The target is an ArsR family transcriptional regulator from Microbacterium.

Target sequence: MSAHEDKDESDDLVFKALASATRRRILDILKAESCSTGRLCEQFPDLDRTTVLQHLRVLERAELVTGRRVGRERRLALAPLPIKRIHDRWIGEYARAAVELLDSL

Starting binder sequence: DDDDDDDDDDDDDDSDARLLLRFFRAMRSSPPDDPEEGVAAFVRRLKKNGGSKKEIKRLKKLLKDVDKFLDDLFNN

Backbone model:
């Protein structure tokens, strides 16, 4: 397979990341402000820490979240460019038509 | 270990991701000038593969949730 498969895999990672309501909530939190991994886990008291970290791994593999060390903490931030690309394509090509068609079914 | 067998209790998130991926891949492969036909073709394939009204309802909810998320993300 060629470089085309790598791009397809990158897009697949973004859509996989967006399919989970938990991961969408993580992105909403990071849109409002960057925060530490510990503070993020506190926002999900019903989830094990390991589960939250697994979600973060999916988001980081999709390049939607970046992490950098700040003092003793790892600070997480939203990386908006891959989401903006999907948003532009999603809204302009598919979203209205798809929702209207599925509503008629 | 990453044992191949899926447990019943993790199907919702993994199933939603697979459904969304199949939908998006189908749309990417469709002629770009007719997204409504691309959606219709995907729905017909779901029905042929024994897809139920449940799966179509899940796809509809998933698409609505992602669309709302993207709209909220960039409008707020």

All structures and binding effects described here were predicted computationally, not measured.

The first candidate introduced P35V+F69M+L70Y+D71E into the starting binder, the initial baseline. Binder Pro35 lay against target Tyr94, while in helix 3 Phe69 contacted target Leu18, Arg24, Leu27 and Asp28, Leu70 contacted Ile83 and His87, and Asp71 grazed His87. Predicted binding was reduced. Val35 kept its contact, Tyr70 added target Lys84, and Glu71 formed a salt bridge with target Arg96. Met69 reached Ile83 but gave up Leu18 and Asp28, so losing the broad aromatic ring may have outweighed the additions.

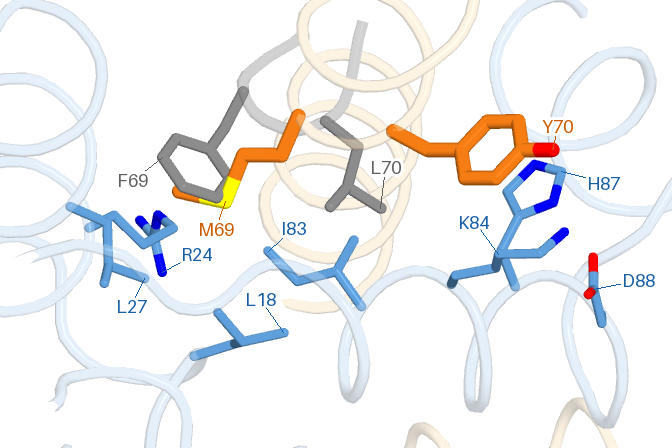
F69M and L70Y near target Leu18, Arg24, Leu27, Ile83 and His87, with old side chains in gray, new ones in orange and target residues in blue. Here and below, any dashes link polar atoms that lie close in one sampled model; a bond that most other predictions lack is treated as absent in the text.

L20T+K48R changed Leu20, which rested on target Phe15 and Ala19 from binder helix 1, and Lys48, which had no consistent partner on the target. The pair was predicted to weaken binding. Thr20 only brushed Ala19, and Arg48 stayed out of the interface. The likely cause was a short, polar side chain failing to cover a hydrophobic patch.

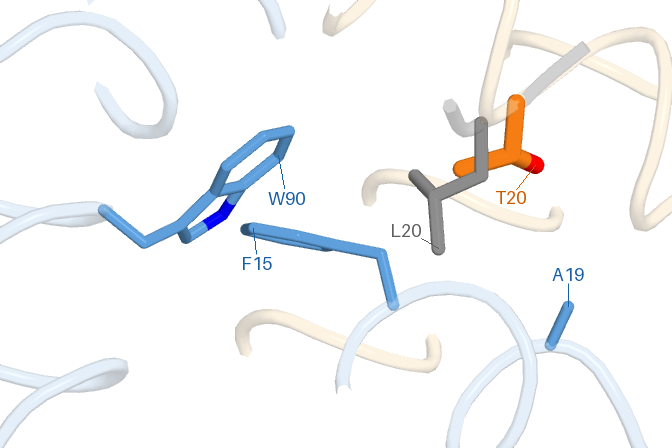
L20T beside target Phe15, Ala19 and Trp90.

In K64R+N76Q, the original Lys64 touched target Val99, and Asn76, at the binder's C-terminus, made a backbone-mediated hydrogen bond with target Lys31. Predicted binding was essentially unchanged, and the baseline was kept. Arg64 formed a salt bridge with target Asp103 and binder Asp13 gained a hydrogen bond to target Ser20, but Gln76 scarcely reached Lys31. These exchanges may have offset one another.

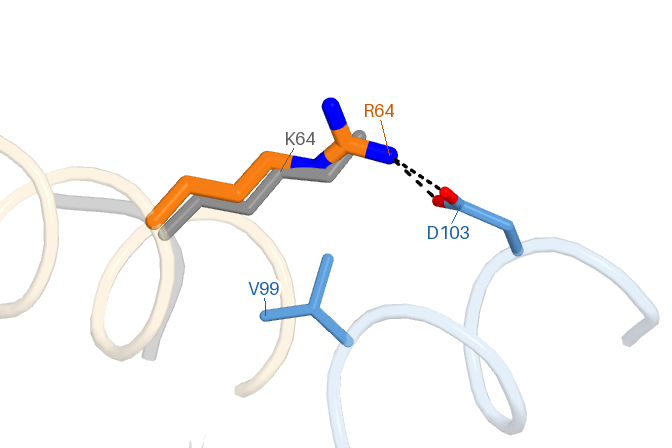
K64R with target Val99 and Asp103.

D16W+L21H+D71V replaced three binder residues: Leu21, which contacted target Asp12, and Asp16 and Asp71, which lightly touched target Ala19 and His87, respectively. A large predicted loss followed. The complex could not be placed reliably, so contacts could not explain the result. A bulky tryptophan and a polar histidine on helix 1 may have fitted poorly, but Val71 could also have contributed.

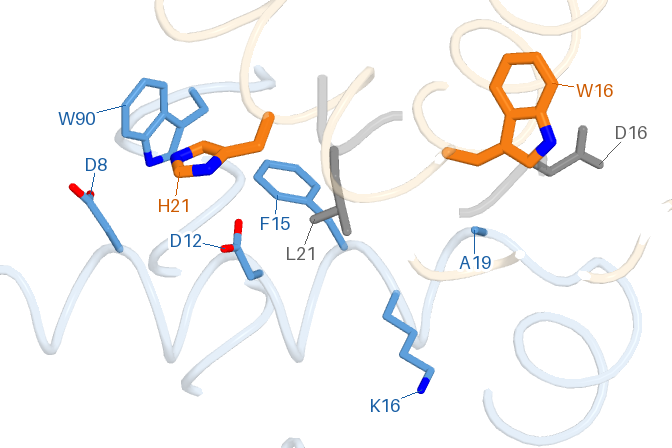
L21H and D16W near target Asp12, Phe15, Lys16 and Ala19.

L63I+K64R altered adjacent residues of helix 3, where Leu63 made marginal contact with target Ala98 and Leu102, and Lys64 touched Val99. The candidate was about equal to the baseline by the score and was set aside. Ile63 met target Trp90 and Val99, binder Val66 also reached Trp90, and Arg64 again paired with Asp103. For a second time, this salt bridge brought no net predicted benefit, perhaps because exposed ion pairs compete with water.

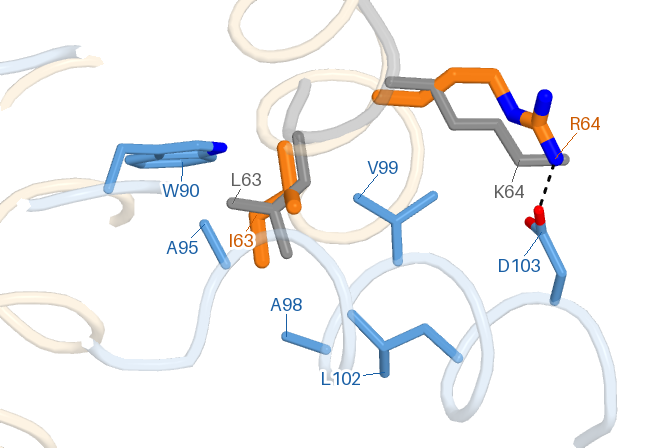
L63I and K64R among target Trp90, Val99, Leu102 and Asp103.

R28Y+V43F+K60L spanned all three binder helices. Arg28 formed a salt bridge with target Asp8, Val43 contacted target Leu105, and Lys60 lay along target Leu102 while pairing with Asp103. The candidate was predicted to bind worse. Tyr28 moved to target Arg89 and Trp90, Leu60 contacted Ala98 and Leu102, and Phe43 only skimmed Leu101. The new packing apparently did not compensate for two lost salt bridges and the poorer contact at position 43.

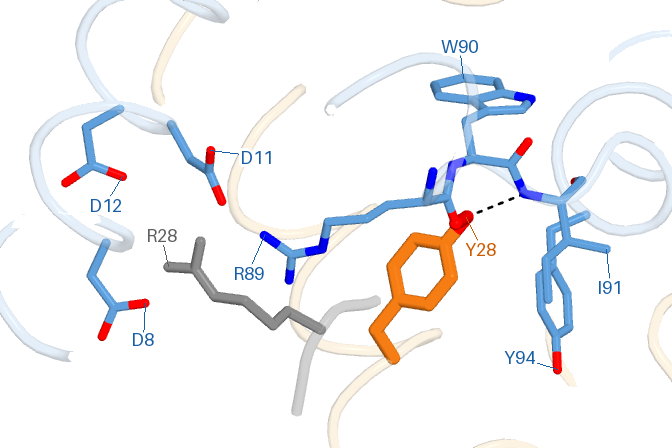
R28Y near target Asp8, Asp11, Asp12, Arg89 and Trp90.

K60A+L62Q substituted Lys60, the partner of target Leu102 and Asp103, and Leu62, which sat against target Ala19. The result was a predicted loss. Ala60 still touched Leu102 but could not form the salt bridge, and Gln62 traded nonpolar packing for a hydrogen bond to the Ala19 backbone. Binder Ala17 also lost contact with target Lys16. Either the missing charge or the added polarity could have been responsible.

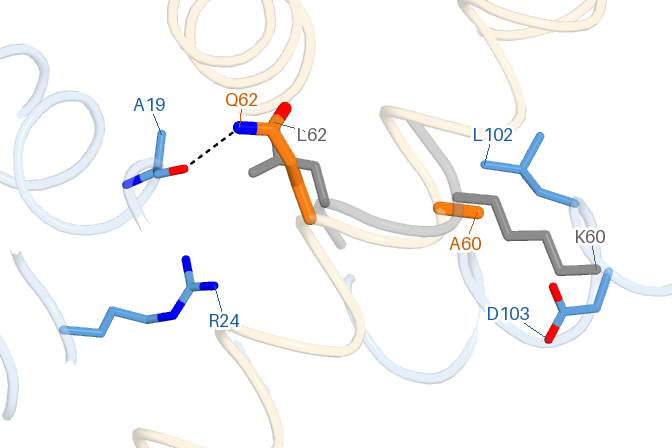
K60A and L62Q with target Ala19, Arg24, Leu102 and Asp103.

V39N+D65N+F69D+F74Y changed four interface residues. Val39 in binder helix 2 contacted target Ala98 and Leu101, Asp65 paired with target Arg24, Phe69 covered the patch around Leu18 and Leu27, and Phe74 met Ile83, Lys84 and His87. Predicted binding was sharply reduced. No trustworthy binding arrangement emerged, leaving the cause uncertain. Plausibly, making hydrophobic contacts polar, placing an aspartate near target Asp28 and neutralizing a salt bridge together removed too much support.

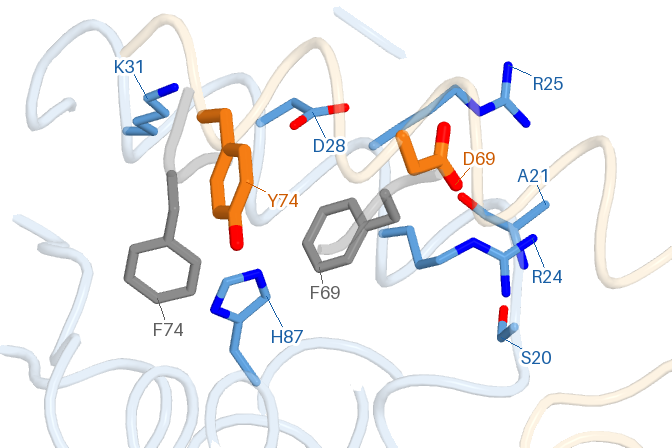
F69D and F74Y, laid onto the earlier design's pose, with target Arg24, Asp28, Lys31 and His87.

A17S+K57R involved Ala17, which touched target Lys16, and Lys57, which made no lasting contact with the target. There was no appreciable predicted change, and the baseline stood. Ser17 kept the contact and added hydrogen bonds to the Lys16 backbone and target Arg23, while Arg57 remained unengaged. The new bonds may merely have replaced ones these groups would make with water.

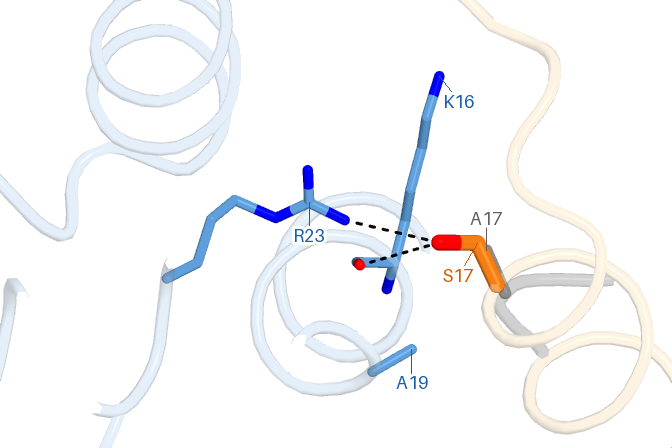
A17S beside target Lys16, Ala19 and Arg23.

D16F+F24I+L62F+D71E replaced Phe24 and Leu62, which contacted target Phe15 and Ala19, respectively, along with Asp16 and Asp71, which grazed Ala19 and His87. This candidate was inferior by the score. Phe16 settled against Ala19 and Ile24 retained Phe15, but Glu71 had no stable partner. Phe62 reached target Phe15, Leu18 and Arg24, while binder Phe69 lost the latter two. The new ring may therefore have displaced an existing contact instead of adding to it.

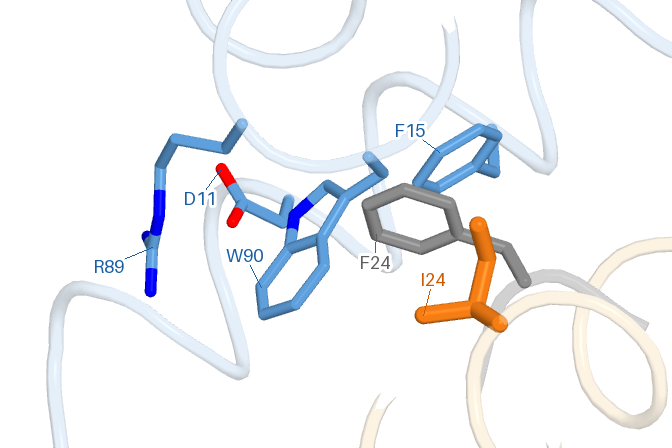
F24I near target Phe15, Arg89 and Trp90.

In D16N+L21V+G38S, the outgoing Asp16 lay at the edge of target Ala19, Leu21 contacted target Asp12, and Gly38 had no regular target contact. Predicted binding improved, and the candidate became the baseline. Asn16 and Val21 kept the same partners, Ser38 brushed target Tyr94, and binder Asp13 now rested against and hydrogen-bonded to target Ser20. A smaller side chain and one less negative charge may have helped helix 1 settle, although the Asp13 bond had also appeared with K64R+N76Q without a predicted gain.

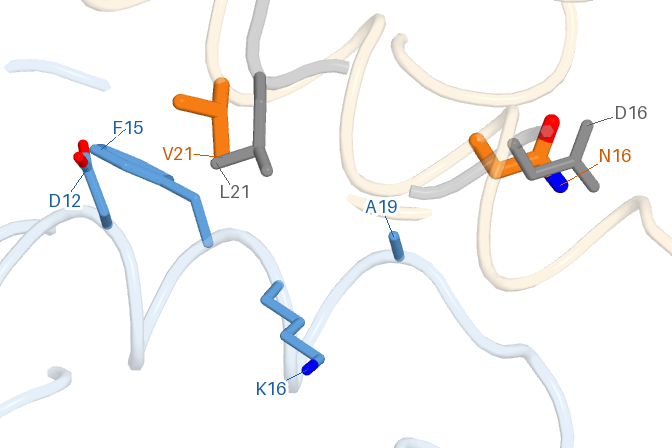
L21V and D16N with target Asp12, Phe15, Lys16 and Ala19.

D67R+L70A changed two residues one turn apart on helix 3. In the updated baseline, Asp67 touched target Ala95, and Leu70 contacted target Leu18, His87 and Ile91. The pair was predicted to strengthen binding and was carried forward. Arg67 extended across Ile91, Ala95 and Arg96, while Ala70 retained His87 and Ile91. The long arginine side chain probably supplied extra packing despite the nearby positive charge, and alanine may have let the helix sit closer. Neither mutation was tested alone.

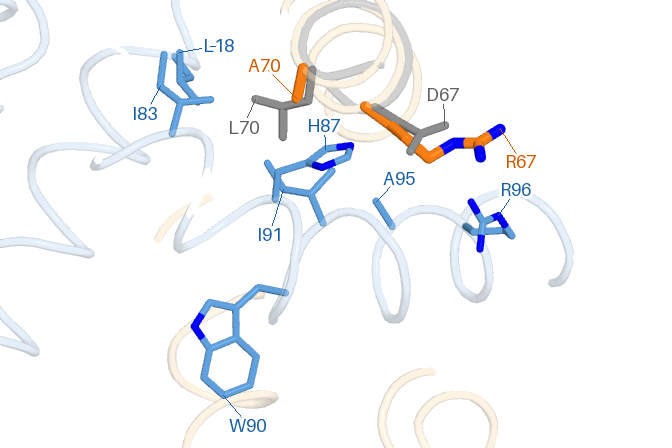
L70A and D67R among target His87, Ile91, Ala95 and Arg96.

V43A+L73D replaced Val43, now against target Leu101 and Leu102, and Leu73, which contacted target Lys31 and Ile83 and made a backbone-mediated hydrogen bond with Lys31. Predicted binding was reduced. Ala43 only grazed Leu102 and Leu105. Asp73 gained a salt bridge with Lys31 but lost Ile83 and lay close to target Asp28, and binder Phe74 lost Lys84 and His87. Reduced hydrophobic contact and charge repulsion probably outweighed the new ion pair.

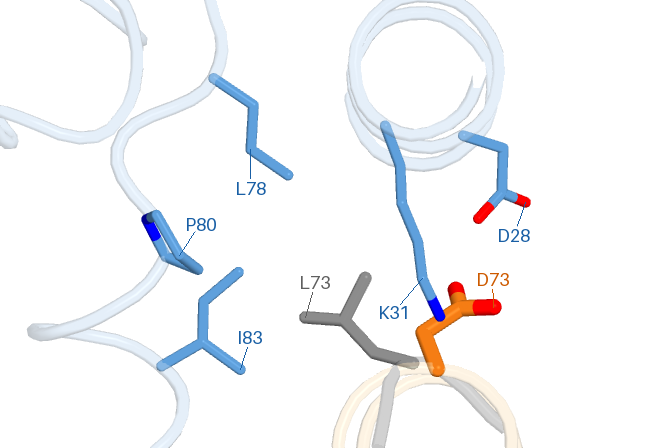
L73D near target Asp28, Lys31 and Ile83.

F74M+N76K altered the binder's C-terminal end, where Phe74 contacted target Pro80, Ile83, Lys84 and His87, and Asn76 now just reached target Lys31. Predicted binding stayed about the same, so neither mutation was retained. Met74 kept Lys84 and His87, and Lys76 lay against Lys31. Position 74 thus seemed to tolerate a flexible hydrophobic residue, though Lys76 may have masked a cost.

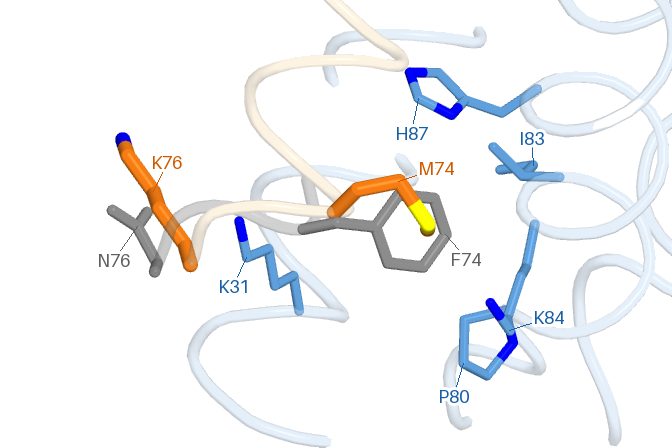
F74M and N76K with target Lys31, Pro80, Ile83, Lys84 and His87.

P31R+D34G+V43I+I56L combined four mutations. Pro31 and Ile56 made faint contact with target Tyr94 and Leu102, respectively, the loop residue Asp34 had no persistent partner, and Val43 contacted Leu101 and Leu102. The result was a predicted gain, making this the new baseline. Arg31 lay on target Trp90, albeit near the like charge of Arg89, and Gly34 skimmed Tyr94. Ile43 kept both leucines, Leu56 engaged Leu102 more fully, and binder Glu36 was no longer close to target Glu100. Fuller hydrophobic packing and less acidic repulsion may both have contributed.

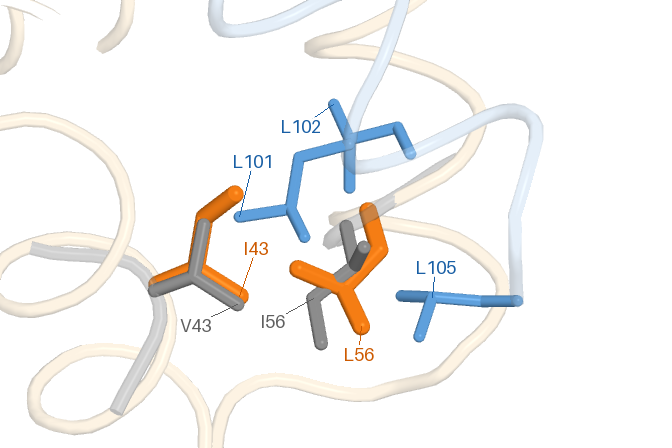
V43I and I56L beside target Leu101, Leu102 and Leu105.

L63F+D71H substituted Leu63, which by then contacted target Ala95, and Asp71, which hydrogen-bonded to target His87. The candidate was predicted to bind far worse. Phe63 shifted to target Val99, and His71 lost the hydrogen bond. Elsewhere, binder Phe23, Phe24 and Arg67 lost target Ala98, Ile91 and Arg96, respectively. Since isoleucine had been tolerated at position 63, the larger ring may have wedged the helices away from the target, although the change at position 71 could share the blame.

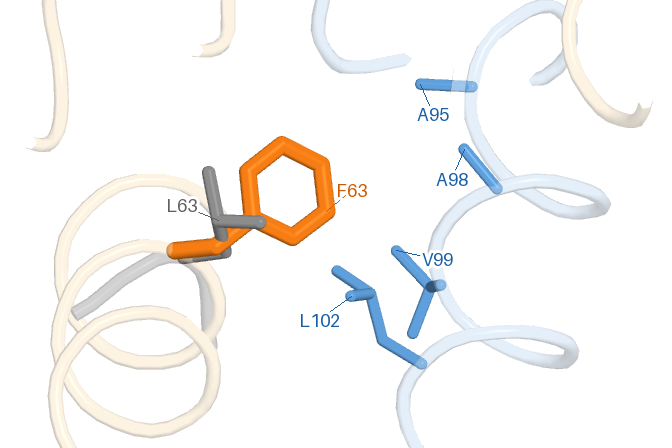
L63F among target Ala95, Ala98, Val99 and Leu102.

K47F+K60V+A70V replaced Lys47, which brushed target Leu105, Lys60, which contacted Leu102 and paired with Asp103, and Ala70, which touched His87. The combination was inferior by the score. Phe47 found no regular partner, Val60 contacted target Ala98 and Leu102 without the salt bridge, and Val70 added target Ile83. Binder Phe23 lost Ala98, and Pro35 lost target Glu93 and Tyr94. As with the earlier replacements of Lys60, the missing ion pair was a plausible cause, but it was never isolated.

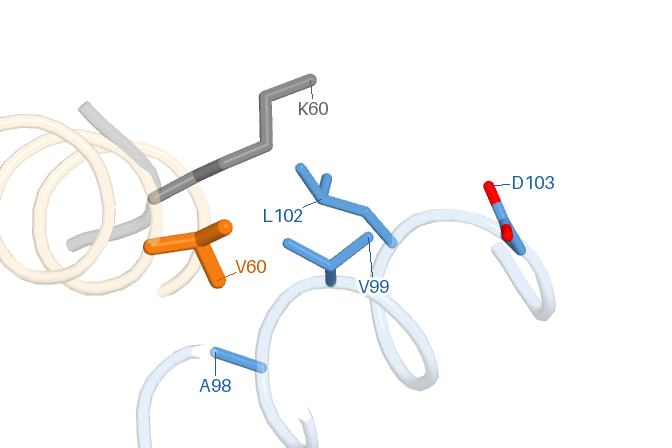
K60V with target Ala98, Leu102 and Asp103.

The best design overall carried D16N+L21V+G38S, D67R+L70A and P31R+D34G+V43I+I56L. It was predicted to bind far better than the starting binder, with a confidently modelled interface.

Final binder sequence: DDDDDDDDDDDDDDSNARLLVRFFRAMRSSRPDGPEESVAAFIRRLKKNGGSKKELKRLKKLLKDVRKFADDLFNN

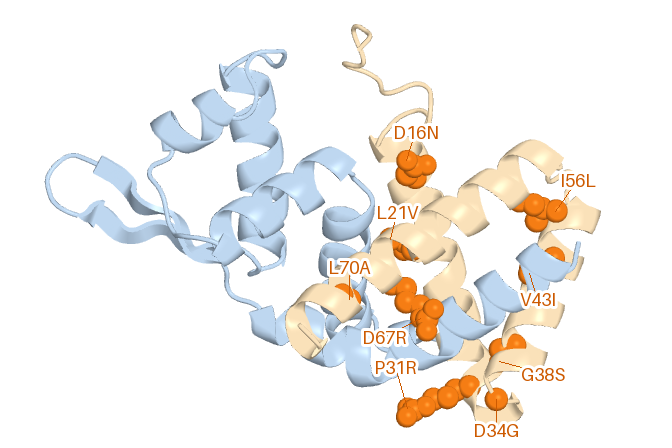
The final complex, with the target in pale blue, the binder in pale orange and side chains that differ from the start as orange spheres.

For this target, the predictions favored a hydrophobic binder face with charged partners at its edges, although the grouped mutations make single-position preferences tentative. On helix 1, Leu20, Val21 and Phe24 covered target Phe15, while Phe23, Phe24, Met27 and Arg31 engaged the target surface around Trp90 and Tyr94. Medium aliphatic residues at 39, 43, 56 and 59 suited the patch around target Leu101 and Leu102. Helix 3 favored leucine at 62, leucine or isoleucine at 63, long arginine at 67, aromatic phenylalanine at 69, small alanine at 70, and hydrophobic residues at 73 and 74. At the edges, binder Arg25 and Arg28 met the acidic target residues Asp8, Asp11 and Asp12, Lys60 paired with Asp103, Asp65 paired with Arg24, and Asp71 hydrogen-bonded to His87.

The predictions disfavored candidates with polar residues at binder positions 20, 39 or 62, acidic residues at 69 or 73 near target Asp28, or aromatic rings at 16, 43, 62, 63 or 70. Every candidate that replaced Lys60 or Asp71 also showed a predicted loss. Added surface hydrogen bonds and salt bridges did not reliably help, and the predicted gains came from candidates that largely preserved the existing contacts while refining the fit around them.